Scientist: The target is a coil containing protein from a Pseudomonadota bacterium: MKYLKIDKCEAFNRRVSELAQARSMEPPREQNTLDLLEVMVNGMPQGGFDPATMKKRLRLMDVIEQARTNGMADQVGFEDADFEELKACAKSAKWVMLSADIVALTDEIEAGGSGS

The starting binder is a nanobody: QVQLQESGGGTVQPGGSLKLSCSAAPELFSSLLAMGWFRQAPGQEREFVAGIQLYNGDTYYADSVKGRFTISRDNAMNAVYLQMNSVKAEDTAVYYCAAATGGFGGFFEEDYDYWGQGTQVTVSS

Predicted complex (target, then binder):
Amino acid sequence: MKYLKIDKCEAFNRRVSELAQARSMEPPREQNTLDLLEVMVNGMPQGGFDPATMKKRLRLMDVIEQARTNGMADQVGFEDADFEELKACAKSAKWVMLSADIVALTDEIEAGGSGS
Amino acid sequence: QVQLQESGGGTVQPGGSLKLSCSAAPELFSSLLAMGWFRQAPGQEREFVAGIQLYNGDTYYADSVKGRFTISRDNAMNAVYLQMNSVKAEDTAVYYCAAATGGFGGFFEEDYDYWGQGTQVTVSS
């Protein structure tokens, strides 16, 4: 099992709030680590989805949703094989916003998260 | 090659309603993480109107249209819609559909990789 901390992503949300205010719009709902992981998992892999990759991505989404519904969780756990797919997601993800929280999460995933 | 195509523009009376559509080429739509609408009135800068994150359905609105306009998606039709209700003279503009392959699509034109040609909406009193 590999674990990632569910962080409030304060730098990310501060940046989003600043951009929204500059454009006279209500900011989107606050995002946390699970929301950033969801973006990474839904990115198009190079060459598109094959069925094996599709199954792995759907399992990642199930783990994310279960962690989201638990409410009290401060971390999310992945089986080792699923974490390898998450590394692929993080590596290929594209973002339209500069964020220290995105970089920190990407670095945590590349480092293998925290074992237990 | 047309990647995004707007439709549904026209003339509408103040207080009326109009629905805009934007369709994406099927191969493009499958790679998109966000779509949105911008507008440009004569003599003004292009401004954000509404956006949607295609991966989870979250929506965002400019303050000037919140409560009157609704963005929605139709994955089966590879499309997004802008329902415009209670329109005002100030809503007169060319409306542009935009789309992004990057995550958490944003509030600036530079965040979007693809753009439609625009469709005119005129609110005539």

Where do they meet?

Colleague: With each chain numbered sequentially, the binder's CDR3 lays Phe104, Phe107 and Phe108 on a largely hydrophobic patch that includes target Phe12, Val16, Leu19, Met25 and Pro28. CDR1, CDR2 and the framework add contacts nearby. All structures and outcomes here come from a prediction model, and real binding may differ.

Scientist: What does asparagine 56 to lysine do in CDR2?

Colleague: Asn56 only grazes target Arg29 and Glu38. Predicted binding is greatly reduced, and the mutant cannot be placed reliably. A longer side chain may be hard to accommodate, even with a glutamate nearby.

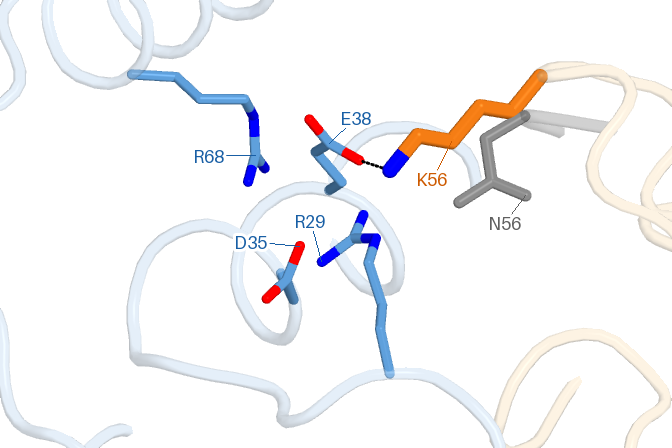
Asparagine 56 to lysine, with the old side chain gray, the new one orange, and target Arg29, Asp35, Glu38 and Arg68 blue. Each close-up shows one of several predicted models, with close polar atoms joined by dashes; only those that persist from model to model count as bonds in the text.

Scientist: And serine 31 to phenylalanine, in CDR1?

Colleague: Ser31 rests against target Met44. This mutant is a far poorer predicted binder, with no dependable binding geometry. The ring may need more room than serine leaves.

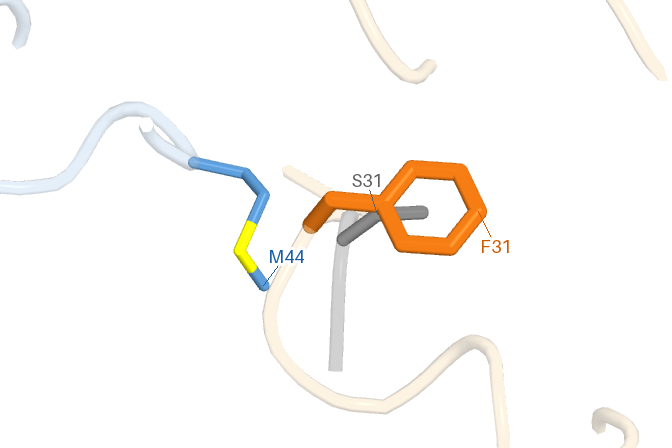
Serine 31 to phenylalanine, overlaid on the reference pose beside target Met44.

Scientist: In CDR3, what about phenylalanine 104 to isoleucine?

Colleague: Phe104 contacts target Phe12, Val16, Pro28 and Gln31. Predicted affinity decreases. Isoleucine keeps Phe12 but trades the others for target Val39 and Trp95, where its branched shape may sit awkwardly.

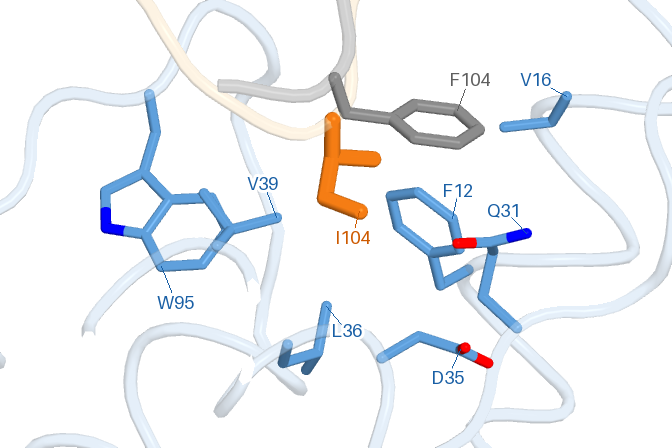
Phenylalanine 104 to isoleucine, near target Phe12, Val16, Gln31, Val39 and Trp95.

Scientist: How does leucine 33 to glutamine fare?

Colleague: Leu33, in CDR1, leans on target Asn42. The mutation is expected to hurt. Glutamine hydrogen-bonds to the backbone of target Val39, binder Asp58 packs against target Arg29, and binder Tyr61 replaces Asp63 in bonding to the target's Glu26 backbone. These gains may not repay the cost of taking a polar amide out of water.

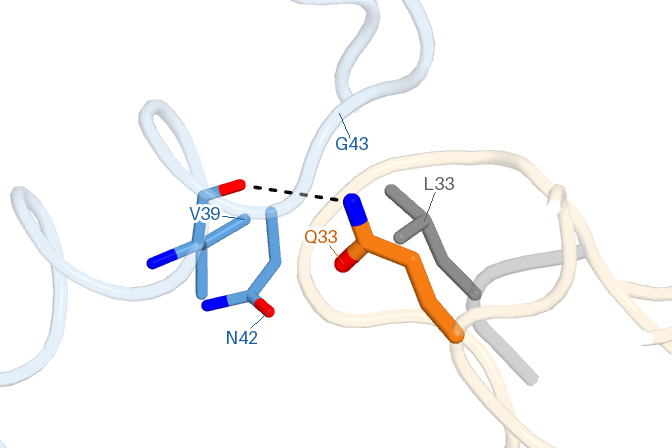
Leucine 33 to glutamine, with target Val39, Asn42 and Gly43.

Scientist: What about phenylalanine 107 to leucine?

Colleague: This CDR3 ring spans target Val16, Leu19, Met25 and Pro28. The change is predicted to impair binding. Leucine reaches only Met25 and Pro28, so in this version of the loop it probably covers too little of the patch.

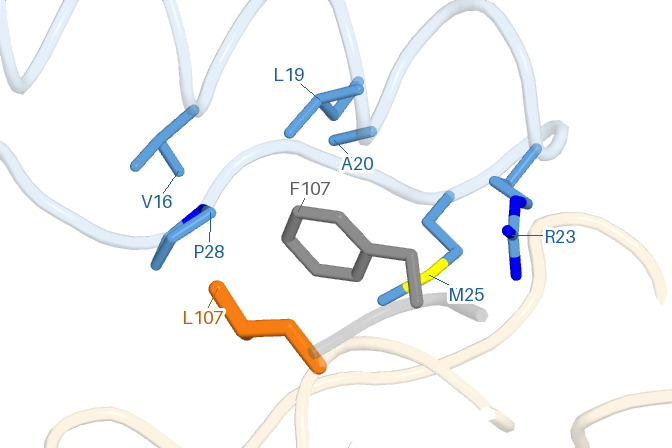
Phenylalanine 107 to leucine, facing target Val16, Leu19, Met25 and Pro28.

Scientist: And asparagine 56 to phenylalanine?

Colleague: The reference still has Asn56 at the fringe of target Arg29 and Glu38. Predicted affinity decreases sharply, and no trustworthy pose emerges. As with lysine, size is a plausible cause.

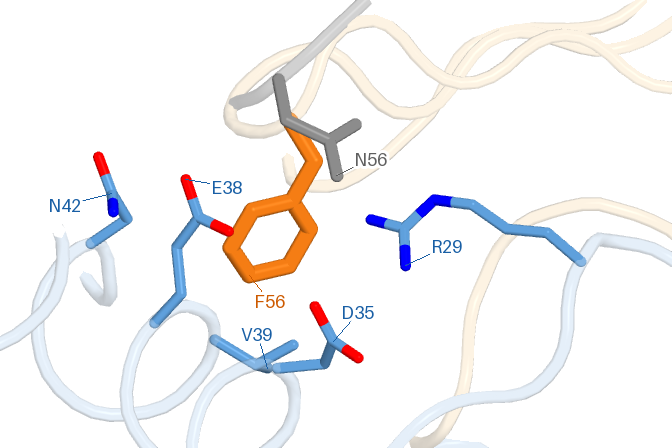
Asparagine 56 to phenylalanine, overlaid on the reference pose near target Arg29, Asp35 and Glu38.

Scientist: Suppose tyrosine 60 to tryptophan comes together with phenylalanine 108 to leucine.

Colleague: Tyr60 in CDR2 touches target Pro28, while Phe108 in CDR3 touches target Leu19 and Arg23. Predicted binding is improved, and this double mutant becomes the reference. Trp60 lies against target Met25, and Leu108 keeps only Arg23. The broad indole may suit the flexible methionine, but neither mutation can be credited alone.

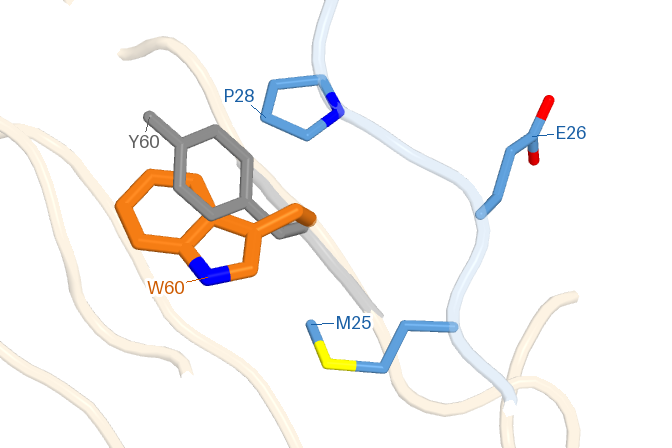
Tyrosine 60 to tryptophan, with target Met25, Glu26 and Pro28.

Scientist: From there, what does tryptophan 60 to aspartate do?

Colleague: It replaces the ring resting on target Met25. This is expected to hurt badly, and the binder's placement becomes uncertain. A short, charged side chain probably suits neither that hydrophobic surface nor the neighbouring target Glu26.

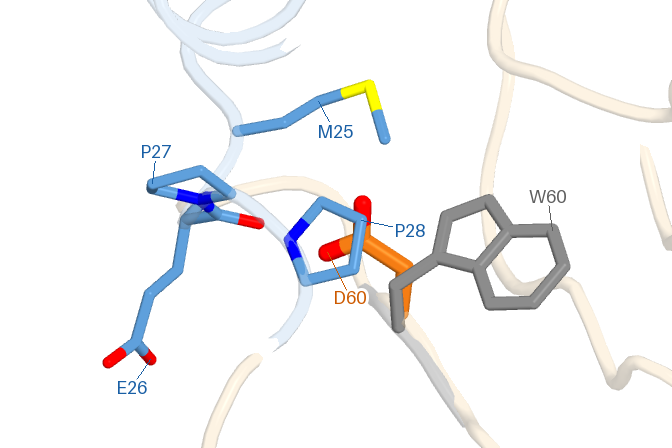
Tryptophan 60 to aspartate, overlaid on the reference pose by target Met25, Glu26, Pro27 and Pro28.

Scientist: How about phenylalanine 104 to glycine?

Colleague: In the reference, Phe104 contacts target Phe12, Val16, Pro28, Gln31 and Trp95. The mutant is a better predicted binder and becomes the reference. Gly104 merely brushes target Phe12, Val16 and Trp95 through Met97, so contacts don't explain the gain. Glycine may allow a loop shape that phenylalanine and isoleucine resist.

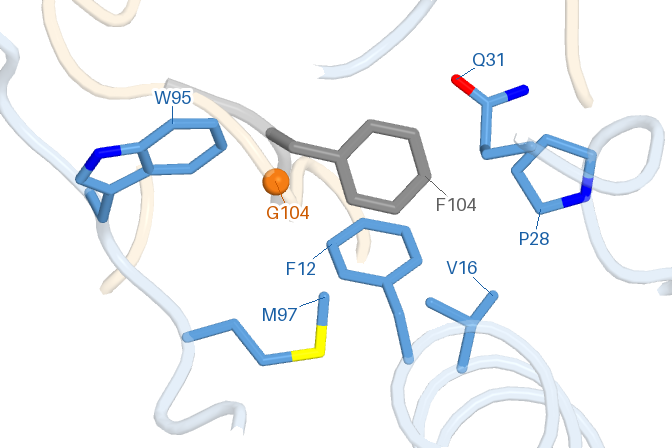
Phenylalanine 104 to glycine, among target Phe12, Val16, Pro28, Gln31, Trp95 and Met97.

Scientist: And next door, glycine 105 to phenylalanine?

Colleague: Gly105 has just a glancing contact with target Val96. Predicted affinity increases, so this mutation is carried forward too. Phe105 meets target Phe12, Val16, Pro28 and Gln31, the former partners of binder Phe104, while binder Phe107 exchanges target Pro28 for Ala20. The loop may deliver a ring to that patch more comfortably from position 105.

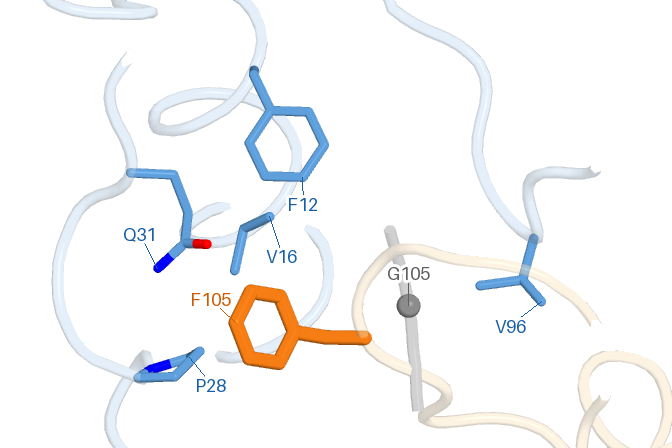
Glycine 105 to phenylalanine, with target Phe12, Val16, Pro28, Gln31 and Val96.

Scientist: What does phenylalanine 107 to leucine do in this background?

Colleague: Phe107 now covers target Val16, Leu19, Ala20 and Met25. Predicted binding is essentially unchanged, and the reference keeps phenylalanine. Leucine reaches target Val16, Leu19, Met25 and Pro28, and binder Tyr61 gains a backbone hydrogen bond with target Glu26. Retaining Val16 and Leu19 may be why leucine is tolerated this time.

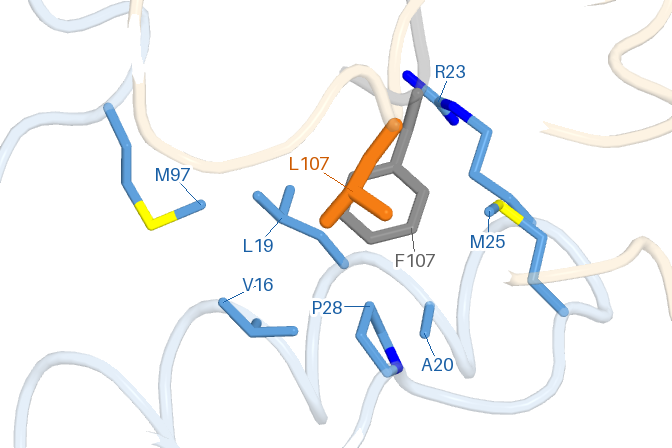
Phenylalanine 107 to leucine, beside target Val16, Leu19, Ala20, Met25 and Pro28.

Scientist: Back in CDR1, what about serine 30 to aspartate?

Colleague: Ser30 skims target Met44 and Phe49. Predicted affinity stays about level, and the reference stands. Asp30 only grazes Met44, so its charge probably remains in solvent.

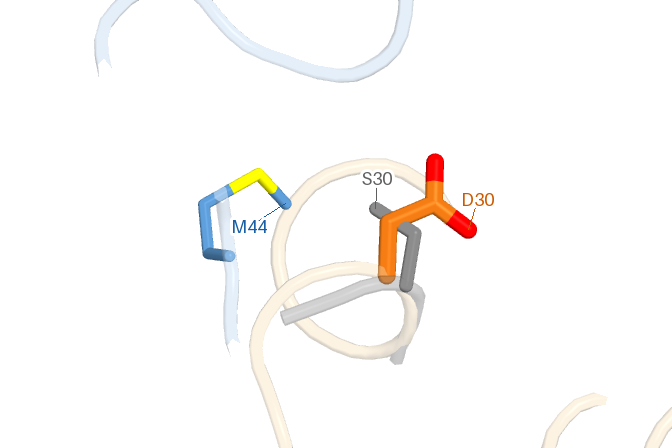
Serine 30 to aspartate, near target Met44.

Scientist: And serine 30 to threonine together with glycine 102 to valine?

Colleague: Ser30 has those same faint contacts, and Gly102 in CDR3 lightly touches target Lys94, Trp95 and Val96. The pair is predicted to impair binding. Thr30 behaves like serine, whereas Val102 presses against all three of glycine's neighbours. Valine may strain the loop beside the backbone hydrogen bonds of binder Gly103, though the two mutations' effects aren't separated.

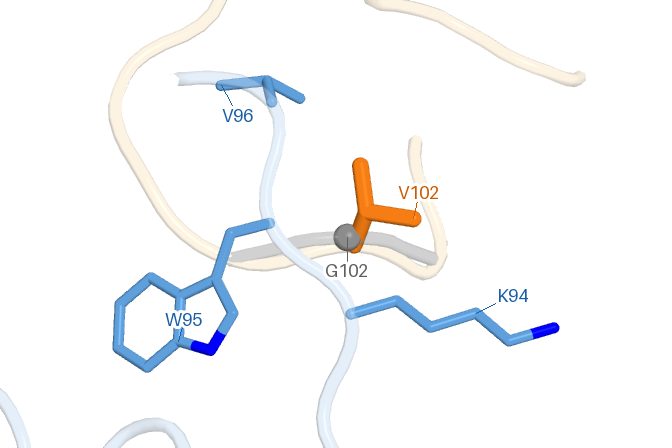
Glycine 102 to valine, alongside target Lys94, Trp95 and Val96.

Scientist: How does asparagine 56 to phenylalanine fare on the current reference?

Colleague: Asn56 still scarcely reaches target Arg29 and Glu38. Predicted binding is again greatly reduced. Here the ring settles against target Glu38 and Met61, while binder Tyr55 loses its packing with Glu38. The added bulk may compete with that neighbour.

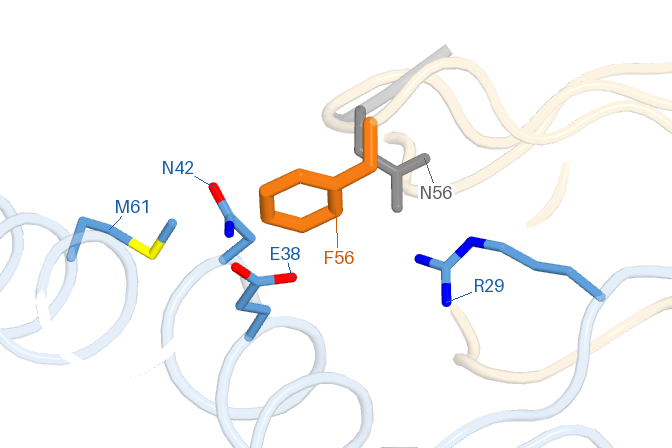
Asparagine 56 to phenylalanine, with target Arg29, Glu38, Asn42 and Met61.

Scientist: What about phenylalanine 105 to methionine?

Colleague: Phe105 sits against target Phe12, Val16, Pro28 and Gln31. The mutant is a much poorer predicted binder. Methionine touches the same residues, so those partners alone don't explain it. Elsewhere, binder Trp60 loses target Met25 and binder Phe107 regains target Pro28. A flat, rigid ring may fill the patch and steady the interface better than a flexible chain.

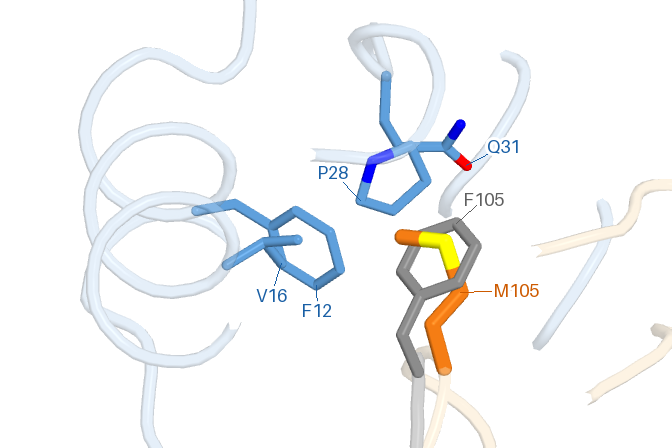
Phenylalanine 105 to methionine, against target Phe12, Val16, Pro28 and Gln31.

Scientist: Which design comes out best overall?

Colleague: The one carrying Trp60, Gly104, Phe105 and Leu108, a far better predicted binder than the start: QVQLQESGGGTVQPGGSLKLSCSAAPELFSSLLAMGWFRQAPGQEREFVAGIQLYNGDTWYADSVKGRFTISRDNAMNAVYLQMNSVKAEDTAVYYCAAATGGGFGFLEEDYDYWGQGTQVTVSS

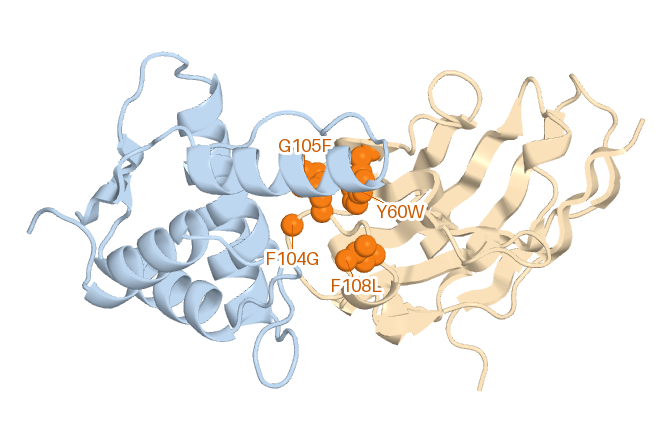
The final complex, with the target pale blue, the binder pale orange, and side chains that differ from the start as orange spheres.

Scientist: So what does this target want from a binder?

Colleague: The predictions favor hydrophobic cover from a well-shaped CDR3: phenylalanine at 105 against target Phe12, Val16, Pro28 and Gln31, with glycine at 104. In that loop, position 107 accepts phenylalanine or leucine. They also favor Trp60 over target Met25 and Pro28, in combination with Leu108 against target Arg23.

Around that core, binder Asp58 and Lys66 form salt bridges with target Arg29 and Glu26, respectively. Binder Asp63 hydrogen-bonds to the target backbone at Ser24 and Glu26, as binder Gly103 does at Lys94 and Val96, though no mutant tests these positions.

The predictions favor keeping binder Ser31 and Asn56 small and Leu33 nonpolar. They argue against aspartate at 60, methionine at 105, and valine at 102 paired with threonine at 30.